# Mutating a minibinder against a DUF433 protein

The target is a DUF433 domain-containing protein from Halobacteriales.

Target sequence: MVDIVRTEGVLGGKPCLDGRRISVLRVAELVLNTGRSPEDAADQLGISLAEVHAALAYYYEHPEEMHELRRERRDLEAELRETALSPPDPVGQ

Starting binder sequence: MSLEELKAELLSHIDEVTAEQAKVIIHYLNRIRDGVGSGNEAEIREYLNKIRALASKSEFHKYAAKIAEYLYRAWLNQ

Computed backbone of the complex, before any changes:
Amino acid sequence: MVDIVRTEGVLGGKPCLDGRRISVLRVAELVLNTGRSPEDAADQLGISLAEVHAALAYYYEHPEEMHELRRERRDLEAELRETALSPPDPVGQ
Amino acid sequence: MSLEELKAELLSHIDEVTAEQAKVIIHYLNRIRDGVGSGNEAEIREYLNKIRALASKSEFHKYAAKIAEYLYRAWLNQ
Repeated sequence: MVDIVRTEGVLGGKPCLDGRRISVLRVAELVLNTGRSPEDAADQLGISLAEVHAALAYYYEHPEEMHELRRERRDLEAELRETALSPPDPVGQ
Repeated sequence: MSLEELKAELLSHIDEVTAEQAKVIIHYLNRIRDGVGSGNEAEIREYLNKIRALASKSEFHKYAAKIAEYLYRAWLNQ
């Protein structure tokens, strides 16, 4: 049986394939956003086809959690781009 | 590896961390930026050491440390 687990210290506690450092969202987006077959995604990630399908099942069963994770990622990316990764303002201008 | 390539790598790994972990890194990088802008080497080195201590936690942390190192080296060479 392929399990999806949340483990503190593994990918920030995000839902992941048990025994892997691979999140559900990463697997699902590889299949859904790039159009890869589940088999191609399995080969690319070095996981079983069963693991890909378990991640997809979790993804579809938890749409609100997936939406929250995508929103959080989007907000953090924006904060990084706007502050830490931006050129600093000139001192004394 | 260019600074822009390092930034792209950092962003591609943001899913590996919690919002809290990301905000800690944002804070440390901002302190380094402030030190570079003000010429405060002690501040740059303090937060560089803090990021280095976290570098093994994830690929996100690794690239944050590489960006911090890039900024310090660039500051030293100006």

Every structure and binding outcome here comes from prediction, and none has been measured.

## Trial 1

What does L11→I + A19→K + K23→N + N30→L in the binder do to the interaction? Nothing notable is predicted, so the starting sequence remains the working design.

Binder I11 keeps leucine's contacts with target E77, R81 and L85 but misses L80. K19 still rests on target E72, while N23 only grazes target L76. L30 stays against target A84 but cannot hydrogen-bond to its backbone as asparagine does. Together, these losses seem tolerable.

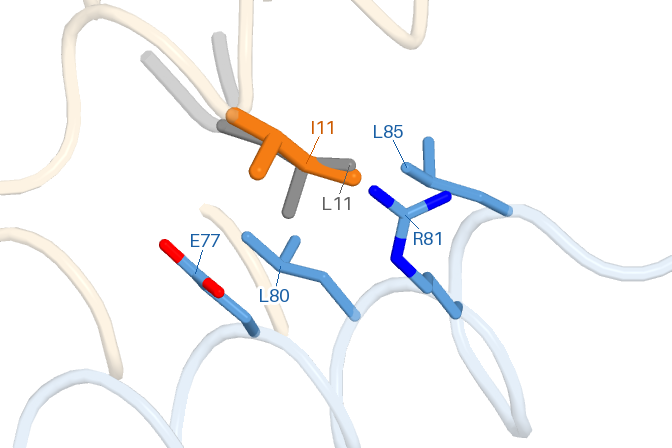
Binder L11→I beside target E77, L80, R81 and L85, with the old side chain gray, the new one orange and target residues blue. In every panel, a dashed line is a polar contact in that particular model; only those that persist from model to model count as bonds in the text.

## Trial 2

Would you expect I26→T to destabilise the complex? No, predicted stability stays about the same, and the mutation is left behind.

Threonine is smaller and more polar than isoleucine, yet it also sits against target E79 and L80. Both branch close to the backbone, which may preserve the fit of helix 2.

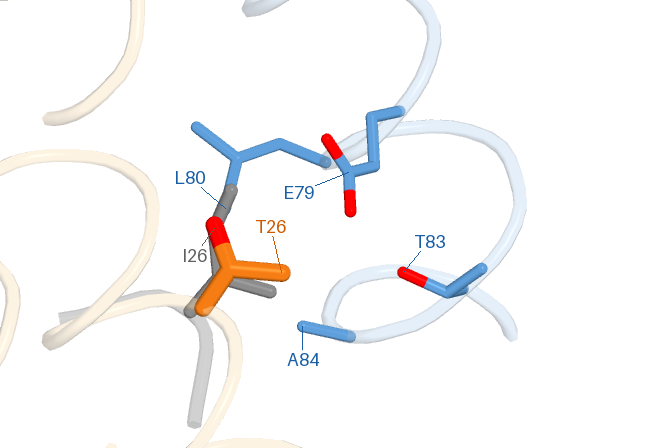
Binder I26→T with target E79, L80, T83 and A84.

## Trial 3

Which direction does binding move with K7→L + E16→D + K50→L + A53→S? It stays roughly flat in the prediction, and the working design is unchanged.

In helix 1, K7 lies against target L85 and hydrogen-bonds to its backbone. Leucine gives up that bond but adds packing against target L80, R81 and A84, perhaps compensating. Binder position 16 still just brushes target L11, and positions 50 and 53 make no lasting contact.

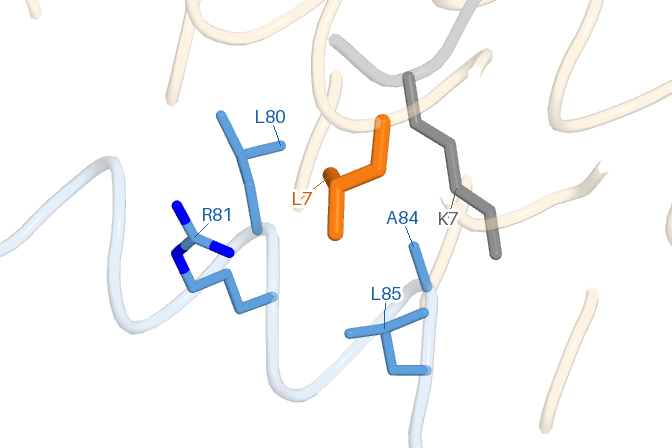
Binder K7→L with target L80, R81, A84 and L85.

## Trial 4

Is the G37→A variant a weaker or stronger partner? Stronger, by prediction, and it becomes the working design.

Neither residue touches the target steadily. Alanine favors a helix more than glycine does, so it may steady helix 2. One turn away, binder R33 exchanges a hydrogen bond to the backbone of target T83 for one to target S86.

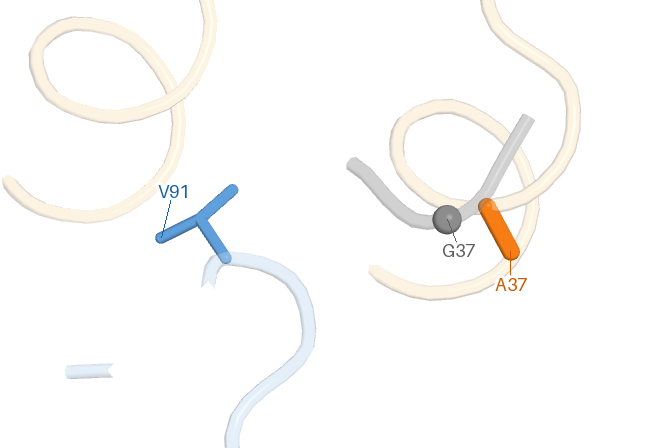
Binder G37→A with target V91.

## Trial 5

Should L3→F + L10→F + D15→T + L71→A bind worse than the working design? Yes, it is predicted to bind far worse and is dropped.

Beforehand, binder L3, L10 and L71 rest on target D89, L85 and P90 respectively, and the backbone of binder D15 bonds to target K14. The variant cannot be placed reliably on the target. Bulky rings might crowd the fit and alanine might leave a gap, but no single mutation can be blamed.

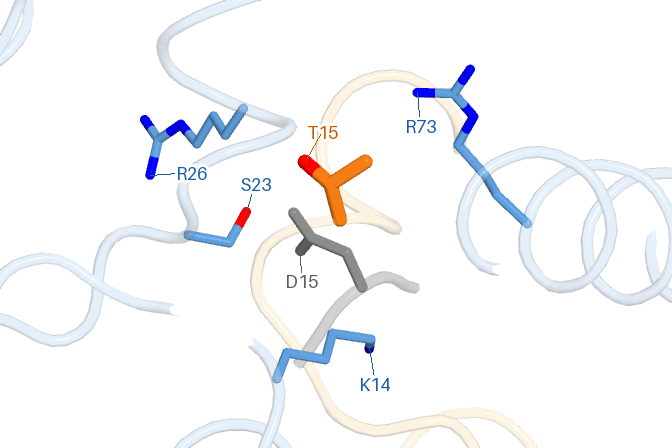
Binder D15→T with target K14, S23, R26 and R73.

## Trial 6

Is binding diminished with D15→Y + E16→M + R33→M + Y70→Q? Yes, predicted binding falls sharply, and none of these is kept.

No dependable binding arrangement emerges. In the working design, R33 hydrogen-bonds to the backbone of target A84 and S86, which methionine's side chain cannot do. That is a plausible cause, although binder D15 and E16, which meet target K14 and L11, change too. Binder Y70 has no stable contact to lose.

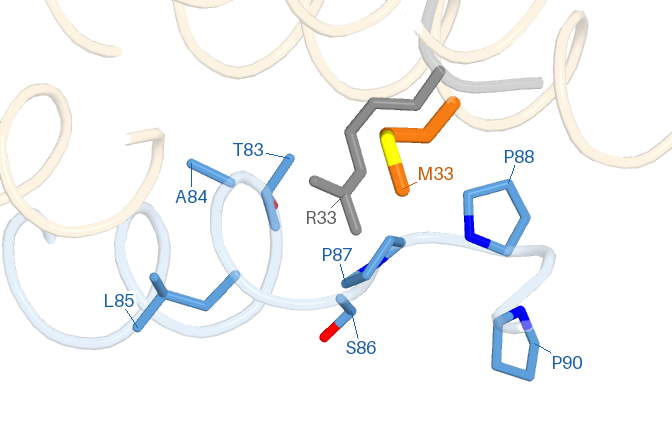
Binder R33→M with target T83 through P88, and P90.

## Trial 7

What does K50→L alone do to the interaction? The modelled interaction holds about level, so the working design keeps lysine.

This helix 3 position makes no sustained target contact with either side chain, probably explaining why its charge is dispensable.

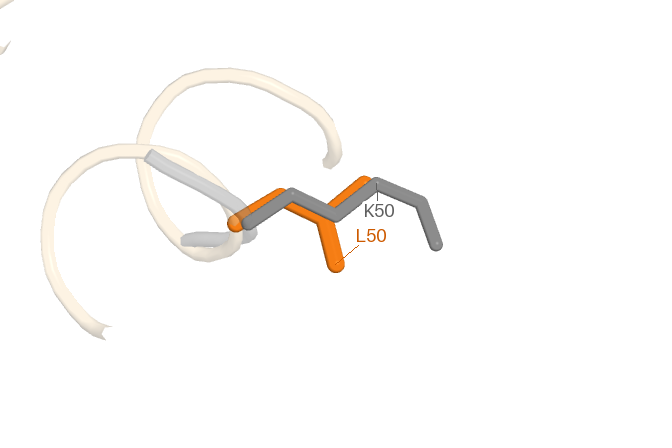
Binder K50→L, with no target residue near enough to draw.

## Trial 8

Would you expect E4→S + K7→L + E16→D + N30→A to destabilise the complex? Yes, the complex is predicted to be less stable, and the variant is set aside.

Binder S4 removes a negative charge near target D89, but L7 loses both the bond to target L85 and a salt bridge that K7 now makes with D89. Binder A30 gives up the bond to target A84, D16 draws back from target L11, and the binder shifts. K7→L and E16→D are tolerated in trial 3, so the accompanying mutations or the changed background may matter.

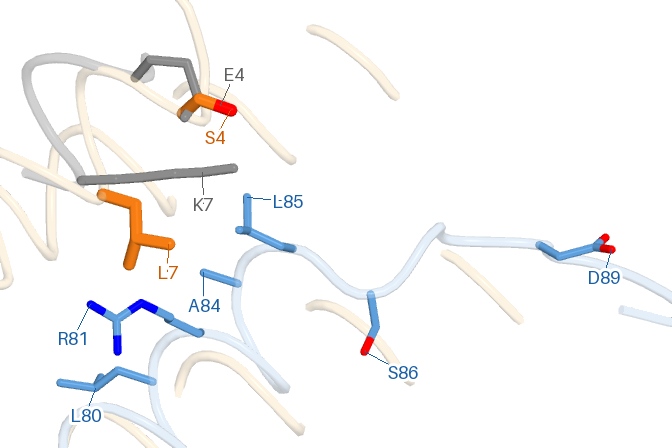
Binder K7→L + E4→S with target L80, R81, A84, L85, S86 and D89.

## Trial 9

Which direction does binding move with R33→G? Steeply downward in the prediction, so arginine stays.

R33 bonds to the target's backbone at A84 and S86 and leans on its A84 and P90. Glycine has no side chain for this and may also loosen helix 2. The binder's placement becomes uncertain, strengthening the suspicion about R33 from trial 6.

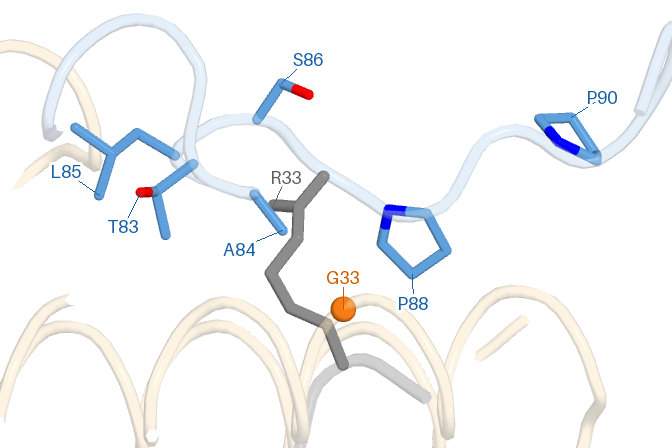
Binder R33→G with target T83 through S86, P88 and P90.

## Trial 10

Is the V17→Q variant a weaker or stronger partner? Much weaker, the prediction suggests, and it is discarded.

V17, in the loop after helix 1, bonds to target K14 through its own backbone. Glutamine could do likewise, yet no convincing complex forms. The contacts don't explain this, though valine may help shape the loop.

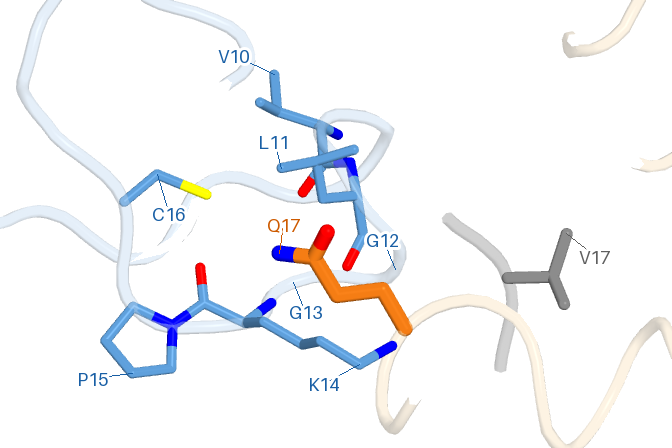
Binder V17→Q, overlaid on the earlier design's pose, with target V10 through C16.

## Trial 11

Should K7→F bind worse than the working design? Yes, it is expected to bind worse, and lysine is retained.

The ring spreads over target L80, R81, A84 and L85, but offers neither lysine's bond to the L85 backbone nor its salt bridge to target D89. Binder L10 and L11 also lose touch with target L85. The added packing apparently cannot cover these losses.

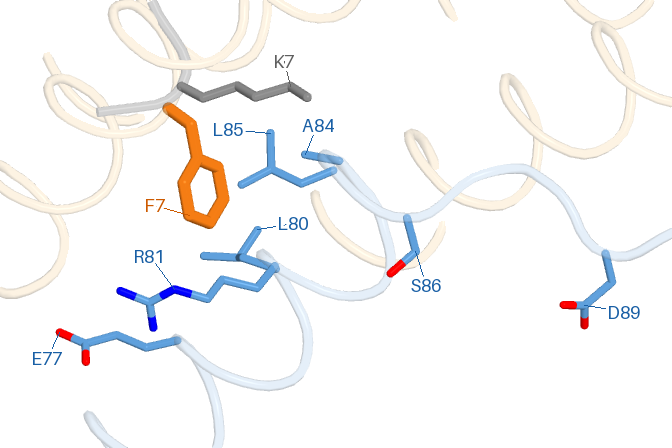
Binder K7→F with target L80, R81, A84, L85 and D89.

## Trial 12

Is binding diminished with E16→R + Q21→E + E59→S + L71→R? No, predicted binding is enhanced, and all four join G37→A in the working design.

In helix 4, R71 trades leucine's packing on target P90 for hydrogen bonds to the backbone of target A84 and S86. Binder E21 gains a salt bridge with target R21. Binder R16 moves from target L11 to target R26, despite their like charges, while position 59 stays out of contact. The new polar links are plausible contributors, but neither is tested alone.

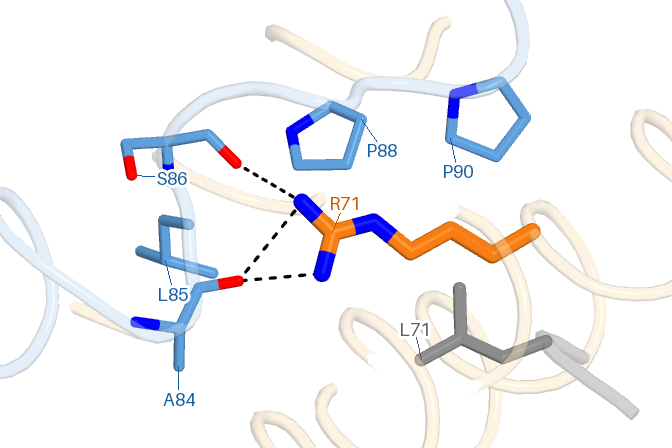
Binder L71→R with target A84, L85, S86, P88 and P90.

## Trial 13

What does K7→V do to the interaction? It greatly loosens the modelled interaction and is not adopted.

Valine touches target R81, A84 and L85 but cannot supply lysine's hydrogen bond, and binder L10 and L11 again part from target L85. Leucine and phenylalanine share those defects but reach target L80. Valine does not, which may add to its cost.

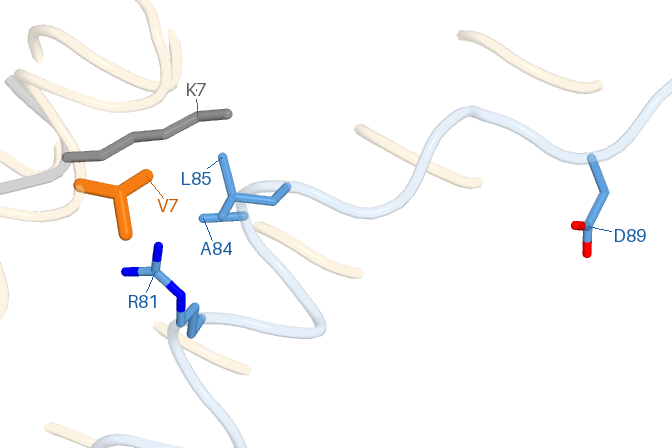
Binder K7→V with target R81, A84, L85 and D89.

## Trial 14

Would you expect V17→Y to destabilise the complex? Yes, a large loss of stability is predicted, so valine remains.

The backbone bond to target K14 survives, but binder L10 and F60 both come away from target L80. Since glutamine also fares badly, this loop may need a compact hydrophobic residue to position the surrounding helices.

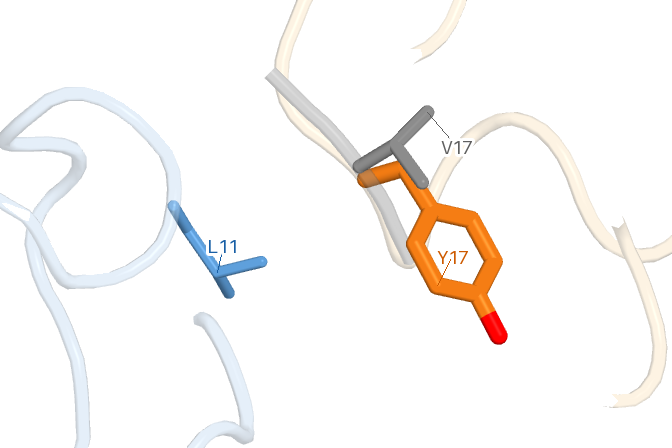
Binder V17→Y with target L11.

## Trial 15

Which direction does binding move with A74→E? Computed binding hardly moves, and the working design stands.

Neither side chain at this helix 4 position holds a target contact. Binder R33 loses a hydrogen bond to target S86, apparently at little cost.

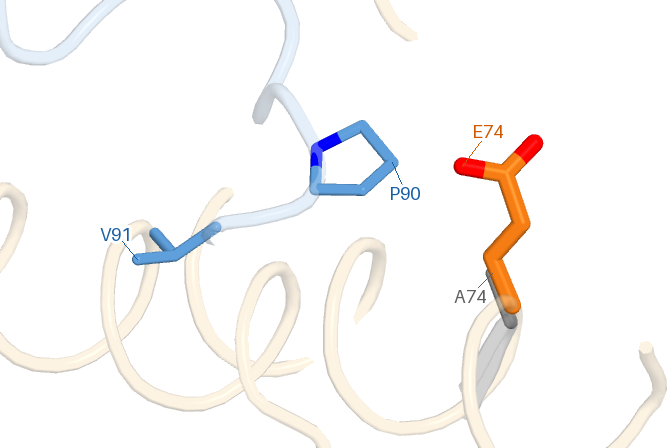
Binder A74→E with target P90 and V91.

## Trial 16

Is H13→N + H27→K + N30→A + V36→I a weaker or stronger partner? It is predicted to be weaker and goes no further.

Binder I36 gains contact with target P88, while positions 13 and 27 remain unengaged. Binder A30 loses asparagine's bond to the backbone of target A84 and most of its packing. N30→A also appears in trial 8, making it a suspect, though it is never isolated. Leucine's tolerance in trial 1 suggests that filling this space may matter more than the bond.

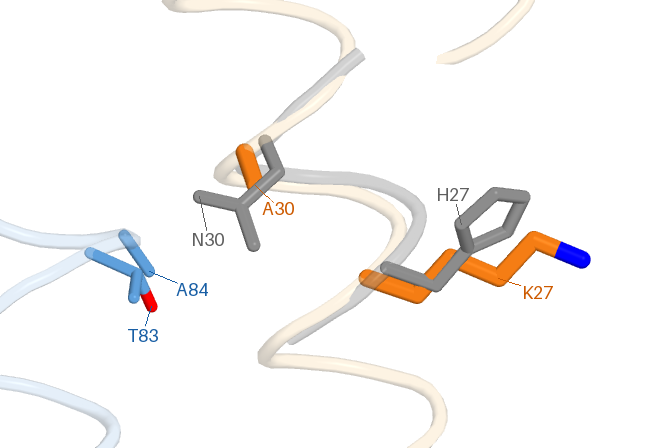
Binder N30→A + H27→K with target T83 and A84.

## Trial 17

Should T18→S bind worse than the working design? No, it is predicted to bind better, and it is kept.

Serine retains the hydroxyl and sheds a methyl group, staying against target L11 while leaving target G12. That doesn't explain the gain, although a smaller residue might let the binder's loop settle more comfortably.

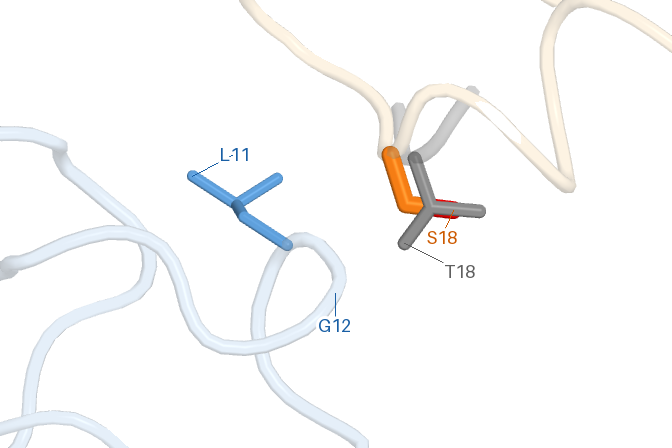
Binder T18→S with target L11 and G12.

## What this target wants

The best design carries E16→R + T18→S + Q21→E + G37→A + E59→S + L71→R. Its interface is confidently modelled, and it is predicted to bind far better than the start.

Final binder sequence: MSLEELKAELLSHIDRVSAEEAKVIIHYLNRIRDGVASGNEAEIREYLNKIRALASKSSFHKYAAKIAEYRYRAWLNQ

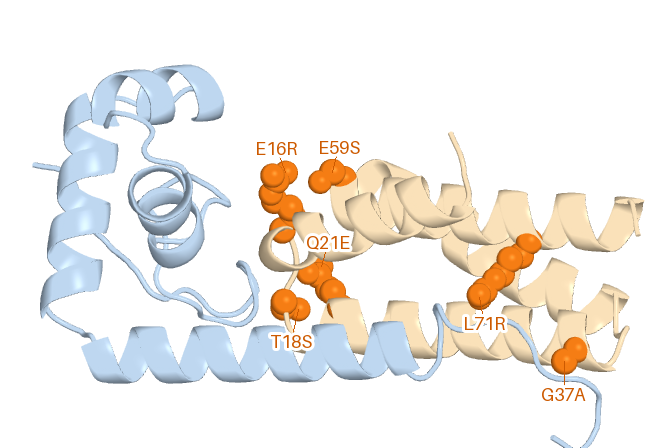
The final complex, with the target pale blue, the binder pale orange and side chains that differ from the start as orange spheres.

The predictions favor a largely hydrophobic face against the target's E72–R81 helix and nearby L85, supplied by binder L10, L11, I14, A19, A22, I26 and F60. This face tolerates some change, such as threonine at 26.

Along the target's T83–D89 loop, they favor side chains that donate hydrogen bonds to backbone: lysine at binder position 7, asparagine at 30, and arginine at 33 and 71. Single mutations support K7 and R33. The case for N30, R71 and the salt bridge from binder E21 to target R21 rests on combined changes.

They also favor compact residues that may shape the binder itself: valine at 17, serine at 18 and alanine at 37. They argue against putting glutamine or tyrosine at 17, removing R33, exchanging K7's hydrogen bond for hydrophobic packing and, less certainly, trimming N30 to alanine.